# A nanobody against RNA 2',3'-cyclic phosphodiesterase

The surface this nanobody covers on the RNA 2',3'-cyclic phosphodiesterase of Aquifex aeolicus is built mostly from strands and loops, with arginines and lysines set among hydrophobic side chains. None of these binders has been made or assayed: structures and outcomes alike are computed.

Target sequence: MKVVRAFVGFFTSKSINEVAERIKKEVDLKIMGKWVEPQNVHMTLQFLGDITEAQAIEVIKNLQEISKKNIPFRIKYKGLGVFPDVKRPRVLWIGVSEGANKLTNLAKEVARLNAKKGIIPKNSKNFVPHVTICRIKSYDRKTLNELLRKYRTVEFGEDEVNKIALISSTLTSVGPIYTVVEEFYLGG

Starting nanobody: QVQLVESGGGMVQPGGSLRLSCAASGQTFWYHDMSWVRRAPGKGPEWVSTIDPSGEYTFYADSVKGRFTISRDNAKNTLYLQMNSLKPEDTALYYCARDMTAWGWSKDYDHWGQGTQVTVSS

The two are predicted to dock like this:
């Protein structure tokens, strides 16, 4: 039985997909790392790690149930942030303003149902909706602080969250390749 | 299930060295950031160091920079911490932990080992 590296989420629209490239150019090598390519920009609702084919089938069934109980909603992308904190920034991400609570509730529902099927993710009580744009290798502190301040209230775009998917990833020497295993439209 | 087992602790004199190991099993290792966290007597947990899945990017608390080196061997599912120039302030129970901070979850660490004791005394 083969295992599949997977997460639950969705890919972002074109309006947000190119933000990583714009920010990369703006900082001009003063923030270096693995910047996310446009085709890989996504929202993760639950990271699953390695799951078996049987577990993937159960996740798919759970996503189908969840999709029937949820209607599409709008989200707005706003601001930049870092994880875990500004003193040790490891991940640069785009935040969500409008729709953040709905995303959080959706992520909690996904995690709760998948826990019943033997998927062992951490609890998502403090889920922070975000779109990763760079995994930071090195940075100039002044540049990063100015970037976060400049973009604190900037709106990057919006999406309609109208589907959720099980997405597999294959790690290669040049980065991950993501494949949609199964997707479901919200709308019940 | 995920299991993390630390080893390599002990007693050393100031200025000495120790190498900690953490053996991982389950679905923990090759896709996750891994961290060392320590707990000194009477204190809360203190983050020490983090290494990304590839082993290429490492991060250190200011208190240990230049003295400690984190590494991983993904083929052996093992995390290491080389501790040099040890000080009495480094005395603590050292845990390896699966680091979830990049995923936006409620906990910084979702799995911990049992810890290995490091004692630095003259």
């Amino acid at each position: 039985m083969k295992v599949v590296r997977a997460f639950v989420g969705f890919f972002t629209s074109k309006s947000i997909n190119e933000v990583a490239e714009r920010i990369k150019k703006e900082v001009d090598l003063k923030i270096m790392g693995k910047w996310v390519e446009p085709q890989n920009v996504h929202m993760t609702l639950q990271f699953l790690g390695d799951i078996t084919e049987a577990q993937a089938i159960e996740v798919i069934k759970n996503l189908q149930e969840i999709s029937k109980k949820n209607i599409p909603f709008r989200i707005k992308y706003k601001g930049l942030g870092v994880f875990p904190d500004v003193k040790r920034p490891r991940v640069l991400w785009i935040g969500v303003s409008e729709g953040a609570n709905k995303l959080t509730n959706l992520a909690k529902e996904v995690a709760r149902l998948n826990a019943k099927k033997g998927i062992i993710p951490k609890n998502s009580k403090n889920f922070v909706p975000h779109v990763t744009i760079c995994r930071i290798k090195s940075y100039d502190r002044k540049t990063l602080n100015e970037l976060l301040r400049k973009y604190r209230t900037v709106e990057f775009g919006e999406d309609e969250v109208n589907k959720i998917a099980l997405i597999s990833s294959t790690l290669t020497s040049v980065g991950p390749i993501y494949t949609v295993v199964e997707e479901f439209y919200l709308g019940g | 299930q995920v299991q993390l087992v630390e080893s390599g602790g002990g007693m050393v004199q100031p200025g000495g060295s120790l190498r900690l190991s953490c053996a991982a099993s389950g679905q923990t290792f090759w896709y996750h950031d891994m961290s060392w966290v320590r707990r000194a007597p009477g204190k809360g947990p203190e983050w020490v160091s983090t290494i990304d899945p590839s082993g290429e990017y490492t991060f250190y608390a200011d208190s240990v920079k230049g003295r400690f080196t984190i590494s991983r061997d993904n083929a052996k599912n093992t995390l290491y911490l080389q501790m040099n120039s040890l000080k009495p302030e480094d005395t603590a129970l050292y845990y390896c932990a699966r680091d979830m901070t990049a995923w936006g979850w409620s906990k910084d660490y979702d799995h911990w080992g049992q810890g290995t004791q490091v004692t630095v005394s003259s």

Numbering is sequential along each chain and follows no antibody scheme. At the start, the binder's D33 and D99 form salt bridges with target R90, while its T50 and F59 lie against the same arginine. CDR1 reaches target R5, and CDR3 extends over target F47, P84 and the loop around N123.

## Q27R+F59W

What does Q27R+F59W do to binding? Predicted binding is essentially unaltered. In CDR1, Q27 grazes target D50, and R27 merely grazes target M1 instead. In CDR2, tryptophan rests on target R90 as phenylalanine does. The binder shifts and picks up contacts, including a hydrogen bond from its Y31 to target D50, without a net benefit. The starting design remains the current lead.

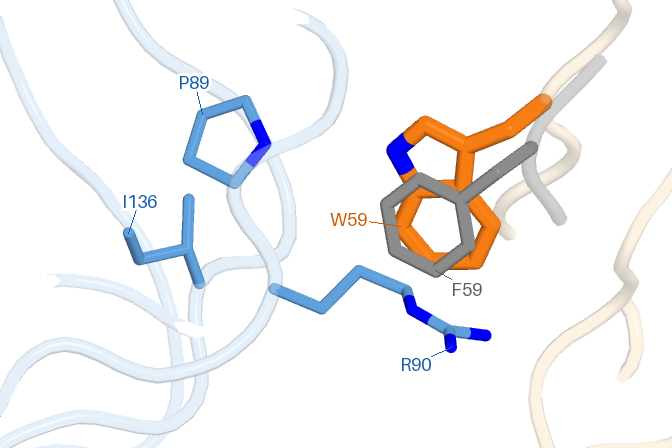
F59W beside target P89, R90 and I136, with the old side chain gray, the new one orange and target residues blue. Dashes in these pictures mark polar contacts in a single prediction; the text goes by what most predictions agree on, which may be fewer bonds.

## Y57W+F59W

Does Y57W+F59W bind less or more avidly than the current lead? About equally, by prediction. In CDR2, Y57 lies against target K137, and the larger W57 also covers target G33 and K34. W59 stays on target R90 and adds a hydrogen bond to the backbone of target I136. The pose moves, bringing CDR1 onto target G49 and D50 while binder S106 loses its packing against target N126. Gains and losses may cancel, and neither substitution is kept.

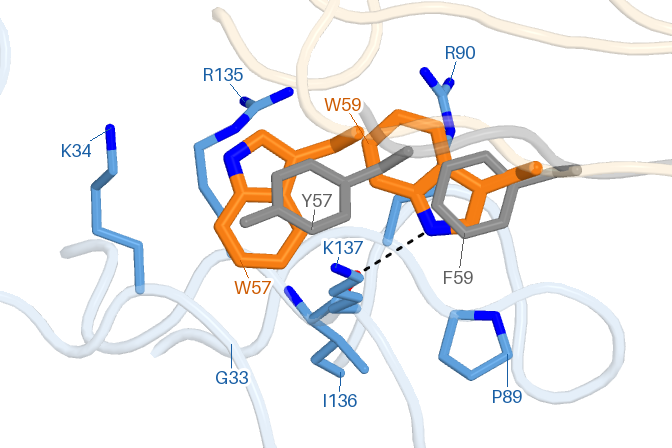
Y57W+F59W among target G33, K34, R90 and R135 to K137.

## G104Y+D110W

Is G104Y+D110W a poorer binder than the current lead? Yes, it is predicted to be poorer. Both positions are in CDR3, where G104 brushes target F83 and H130 and D110 has no steady partner. The substituted binder cannot be placed with confidence. Tyrosine may not fit where glycine lets a loop turn tightly, but the effects of the two substitutions cannot be separated. Both are dropped.

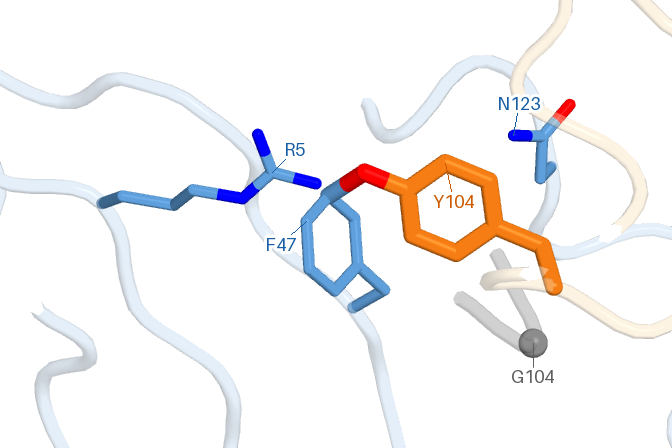
G104Y near target R5, F47 and N123, with the old binder superimposed on the new pose.

## F59Y+A102T

Is F59Y+A102T predicted to be the better binder here? Yes, far better, and it becomes the current lead. In CDR2, Y59 keeps a ring against target R90 and adds hydrogen bonds to target R135 and the backbone of I136, which phenylalanine's side chain cannot make. In CDR3, A102 only skims target V91 and R135, whereas T102 sits against V91.

Nearby, binder Y57 gains contact with target R135 and a hydrogen bond to the backbone of target K34. Better polar pairing and fuller packing may both contribute, and neither substitution can be credited alone.

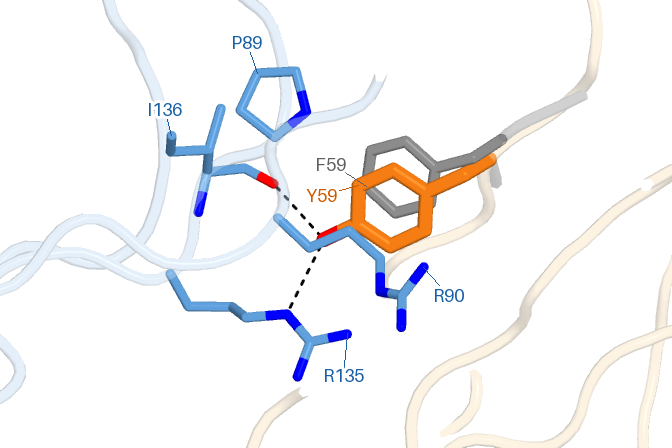
F59Y beside target P89, R90, R135 and I136.

## Y57D

Is Y57D an upgrade over the current lead? No, it is a large predicted downgrade, so Y57 stays. This CDR2 tyrosine lies along target R135, I136 and K137 and hydrogen-bonds to the backbone of target K34. With aspartate, no reliable pose emerges. An acid might seem suited to such basic neighbors, but it is probably too short to replace the ring's packing and the hydroxyl's reach.

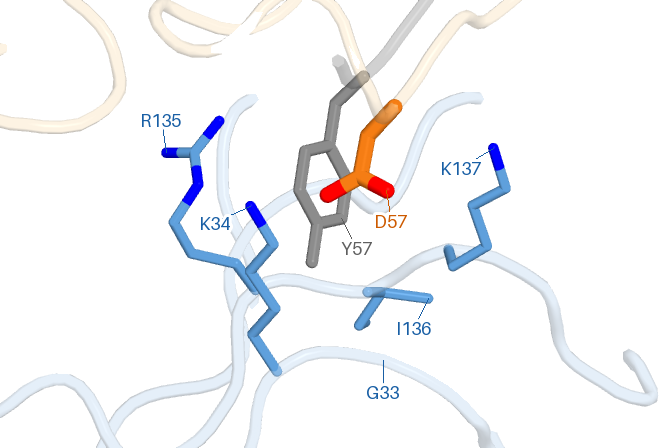
Y57D with target G33, K34, R135, I136 and K137.

## W30K

How does W30K affect recognition of the target? Modelled recognition looks essentially the same. In CDR1, W30 makes glancing contact with target D50, and K30 forms a salt bridge with it. Charged groups must shed water to pair, which may explain why the new bridge brings no advantage. The current lead keeps W30.

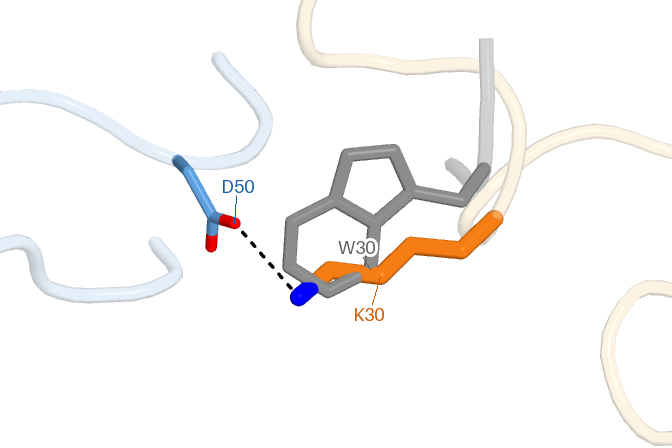
W30K next to target D50.

## T101A

What is the consequence of T101A for binding? Predicted binding is slightly enhanced, and this design becomes the current lead. In CDR3, T101 touches target P84 and hydrogen-bonds to target R90. Alanine keeps the first contact and gives up the second, and binder W105 also comes off target F127. The contacts do not explain the small gain, though they suggest that this hydrogen bond is dispensable.

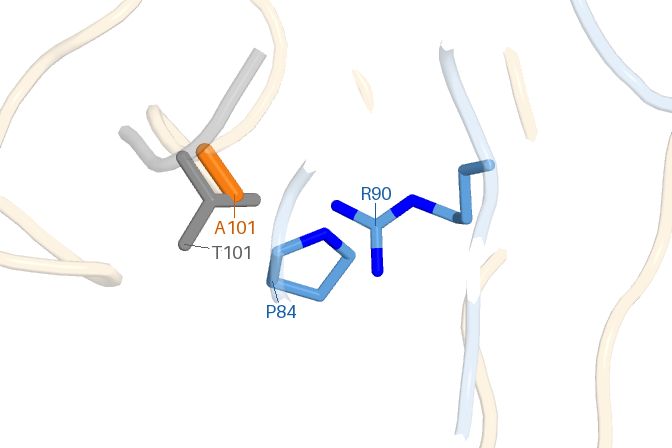
T101A beside target P84 and R90.

## W105F

Would W105F bind less or more avidly than the current lead? Far less avidly, the prediction says. In CDR3, W105 lies against N123 and S124 in a target loop, and with phenylalanine the binder's placement becomes uncertain. An aromatic ring alone seems insufficient: the site may need tryptophan's broader face or its ring NH. W105 is retained.

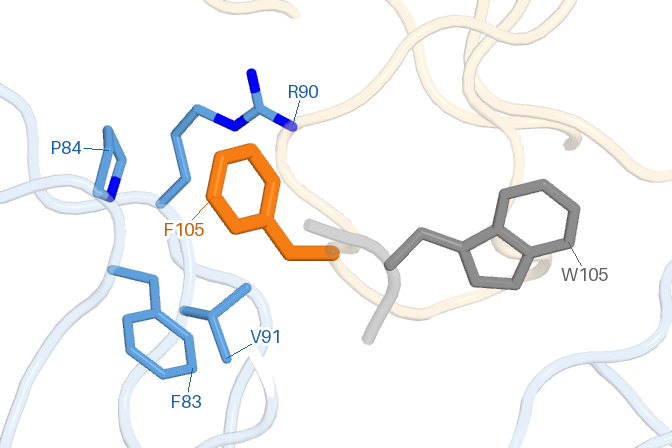
W105F near target F83, P84, R90 and V91, with the old binder overlaid on the new pose.

## A101V

Is A101V a poorer binder than the current lead? No, it is computed to be about equivalent. Alanine contacts only target P84, while valine also reaches target F83 and R90. Further along CDR3, however, G104 loses its backbone hydrogen bond with target V128, and W105 leaves target N123. The extra bulk may buy local packing at the expense of the rest of the loop. A101 stays.

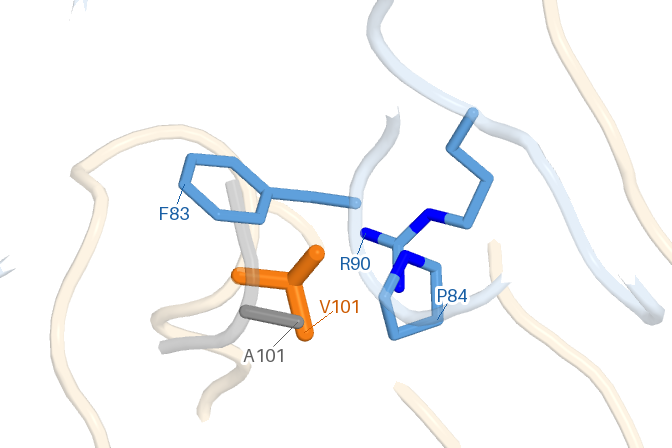
A101V with target F83, P84 and R90.

## S106D

Is S106D predicted to bind better than the current lead? Yes, far better, and it takes over as the current lead. In CDR3, serine touches and hydrogen-bonds to target N126. Aspartate lies along target S124, K125 and N126, hydrogen-bonds to the backbone of the last two, and also pairs its own backbone with that of N126.

A carboxylate is a good acceptor for backbone NH groups, so it plausibly secures this target loop, perhaps helped by the nearby lysine's charge. Binder T102 and W105 also gain contacts, with target F83 and A107 respectively.

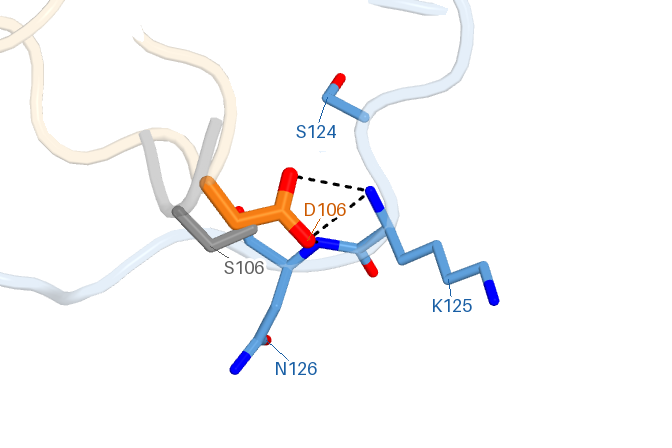
S106D alongside target S124, K125 and N126.

## D99Q

Is D99Q an upgrade for binding? No, it is a steep downgrade in the prediction and is set aside. In CDR3, D99 forms a salt bridge with target R90. Glutamine can still make hydrogen bonds, but it is longer and uncharged, and this design has no dependable pose. Loss of the charge pair is a likely cause.

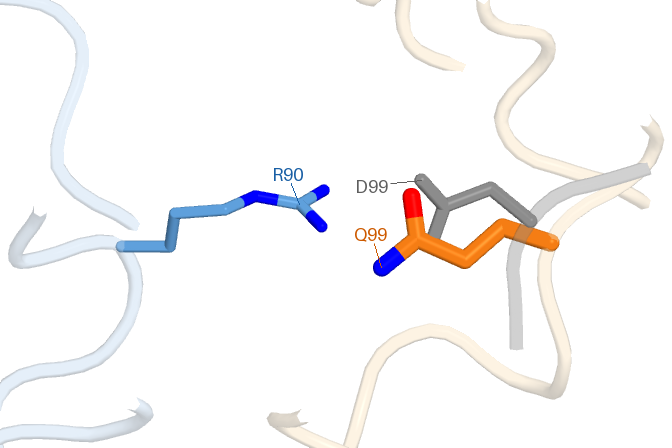
D99Q and target R90, with the old binder superimposed on the new pose.

## Q27Y

What effect does Q27Y have on how well the binder recognizes the target? Predicted recognition improves, making this the current lead. Q27 has no steady partner, and Y27 only brushes target D50. The new contacts appear elsewhere in CDR1: Y31 meets target V4 and hydrogen-bonds through its backbone to target R5, while H32 hydrogen-bonds to target D50. The tyrosine may therefore act indirectly, by settling its own loop.

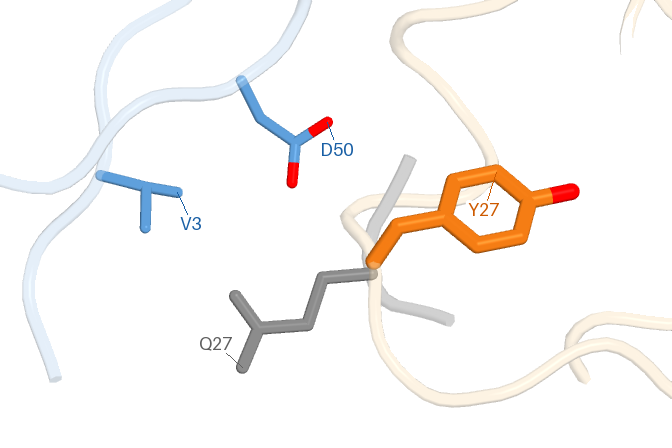
Q27Y near target V3 and D50.

## D99S

What does D99S mean for binding? Predicted binding is greatly reduced, and D99 stays. Serine cannot reproduce this CDR3 residue's salt bridge to target R90, and the binder is no longer placed reliably. Since a small neutral side chain fares as badly as the longer glutamine, missing charge seems a better explanation than crowding.

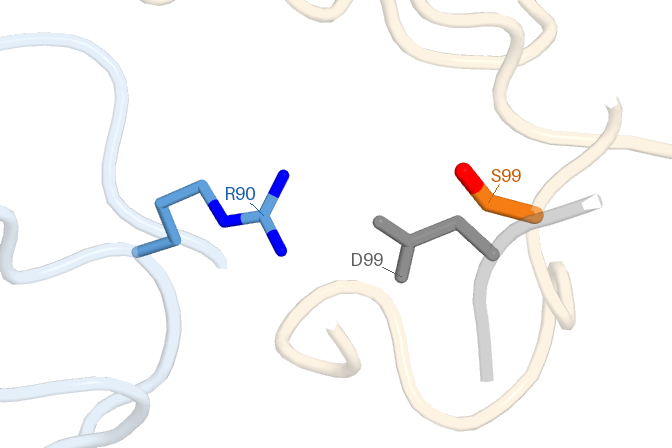
D99S beside target R90.

## T50K

Does T50K bind less or more avidly than the current lead? It is expected to bind far less avidly and is not kept. In CDR2, T50 rests against target R90, and the lysine design yields no trustworthy pose. A long, positive side chain could repel that arginine, crowd it or compete for the binder's aspartates.

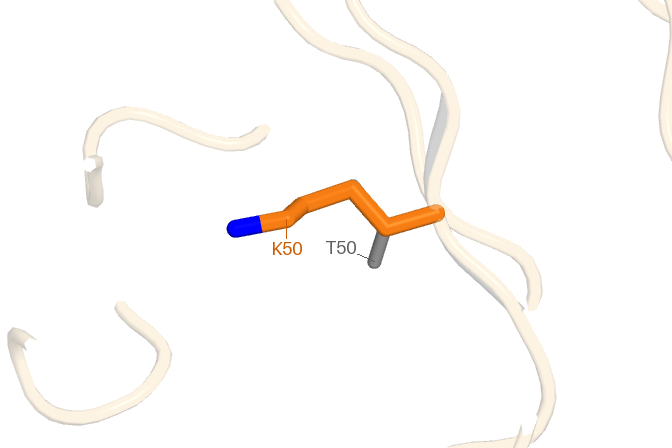
T50K with the old binder overlaid on the new pose and no target residue near enough to draw.

## A101I

Is A101I a poorer binder than the current lead? Yes, it is modelled as poorer, so alanine remains. Like valine, isoleucine extends this CDR3 position's contacts from target P84 to F83 and R90. Binder Y31 and W105 gain contacts too, but binder T28 and H32 lose hydrogen bonds to target D50, and binder P53 parts from target L171. Accommodating the larger side chain may disturb the fit of the other loops.

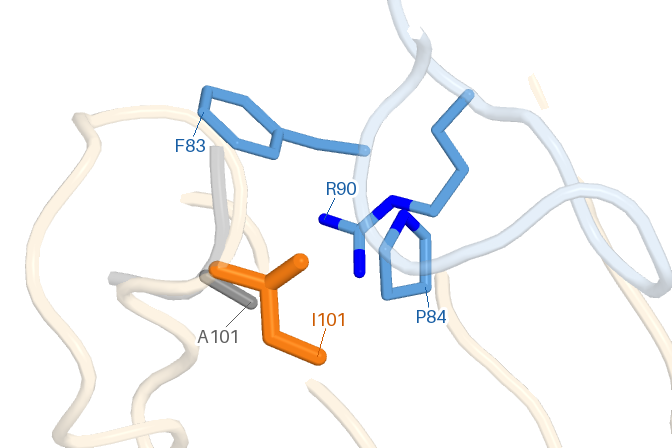
A101I with target F83, P84 and R90.

## D99W

Is D99W predicted to be the better binder? No, far worse, and it is discarded. Tryptophan can stack against arginine, but here it removes the CDR3 salt bridge to target R90 and leaves the pose uncertain. Bulk may add to the harm, although what all three replacements of D99 share is the loss of negative charge.

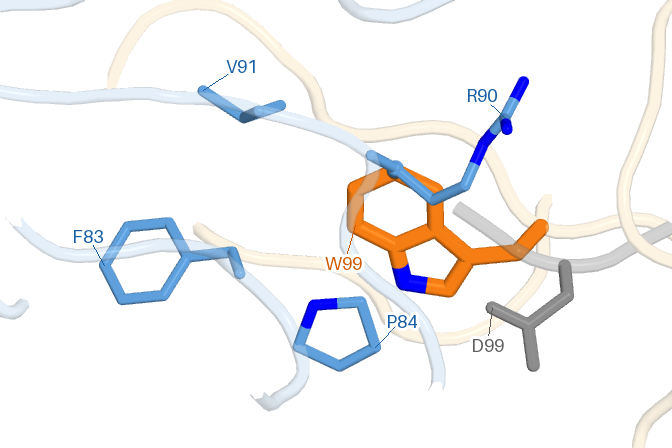
D99W near target F83, P84, R90 and V91, with the old binder superimposed on the new pose.

## What this target wants from a binder

The best design overall is Q27Y+F59Y+T101A+A102T+S106D, which is predicted to bind far better than the start and has a confidently modelled interface.

Final sequence: QVQLVESGGGMVQPGGSLRLSCAASGYTFWYHDMSWVRRAPGKGPEWVSTIDPSGEYTYYADSVKGRFTISRDNAKNTLYLQMNSLKPEDTALYYCARDMATWGWDKDYDHWGQGTQVTVSS

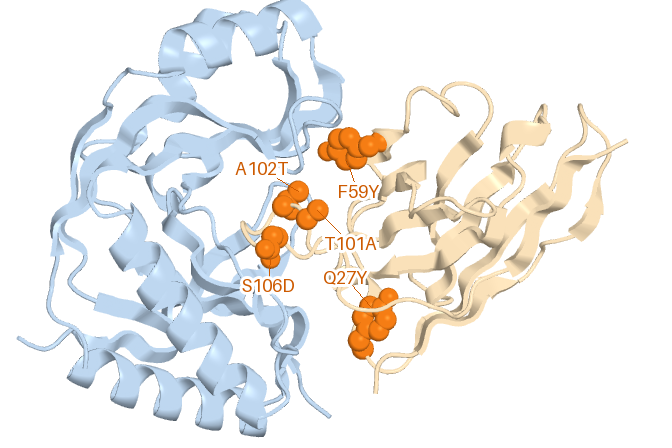
The whole final complex, with the target pale blue, the binder pale orange and side chains that differ from the start as orange spheres.

The predictions favor an acidic, closely fitted setting for target R90. Binder D33 and D99 both pair with it, and none of the neutral residues tried can replace D99. Alongside them, compact threonine is much preferred to lysine at binder position 50. Another aspartate, binder D106, is favored for holding the backbone of target K125 and N126.

They also favor particular aromatics. Binder Y57 and Y59 combine packing with hydrogen bonds to the target backbone, although the benefit of Y59 is seen only together with T102. Binder position 105 prefers tryptophan, which in the final design lies against target A107, K108, A111 and F127 and hydrogen-bonds to the backbone of target L45. Binder Y27 appears to help CDR1 engage target V4, R5 and D50.

At binder position 101, small alanine is enough: valine adds no predicted benefit and isoleucine does harm. The substitutions to avoid are those that neutralize D99, put lysine at 50, shrink Y57 or W105, or combine G104Y with D110W. An added contact is no guarantee of better predicted binding, so each one has to be weighed against what happens across the rest of the interface.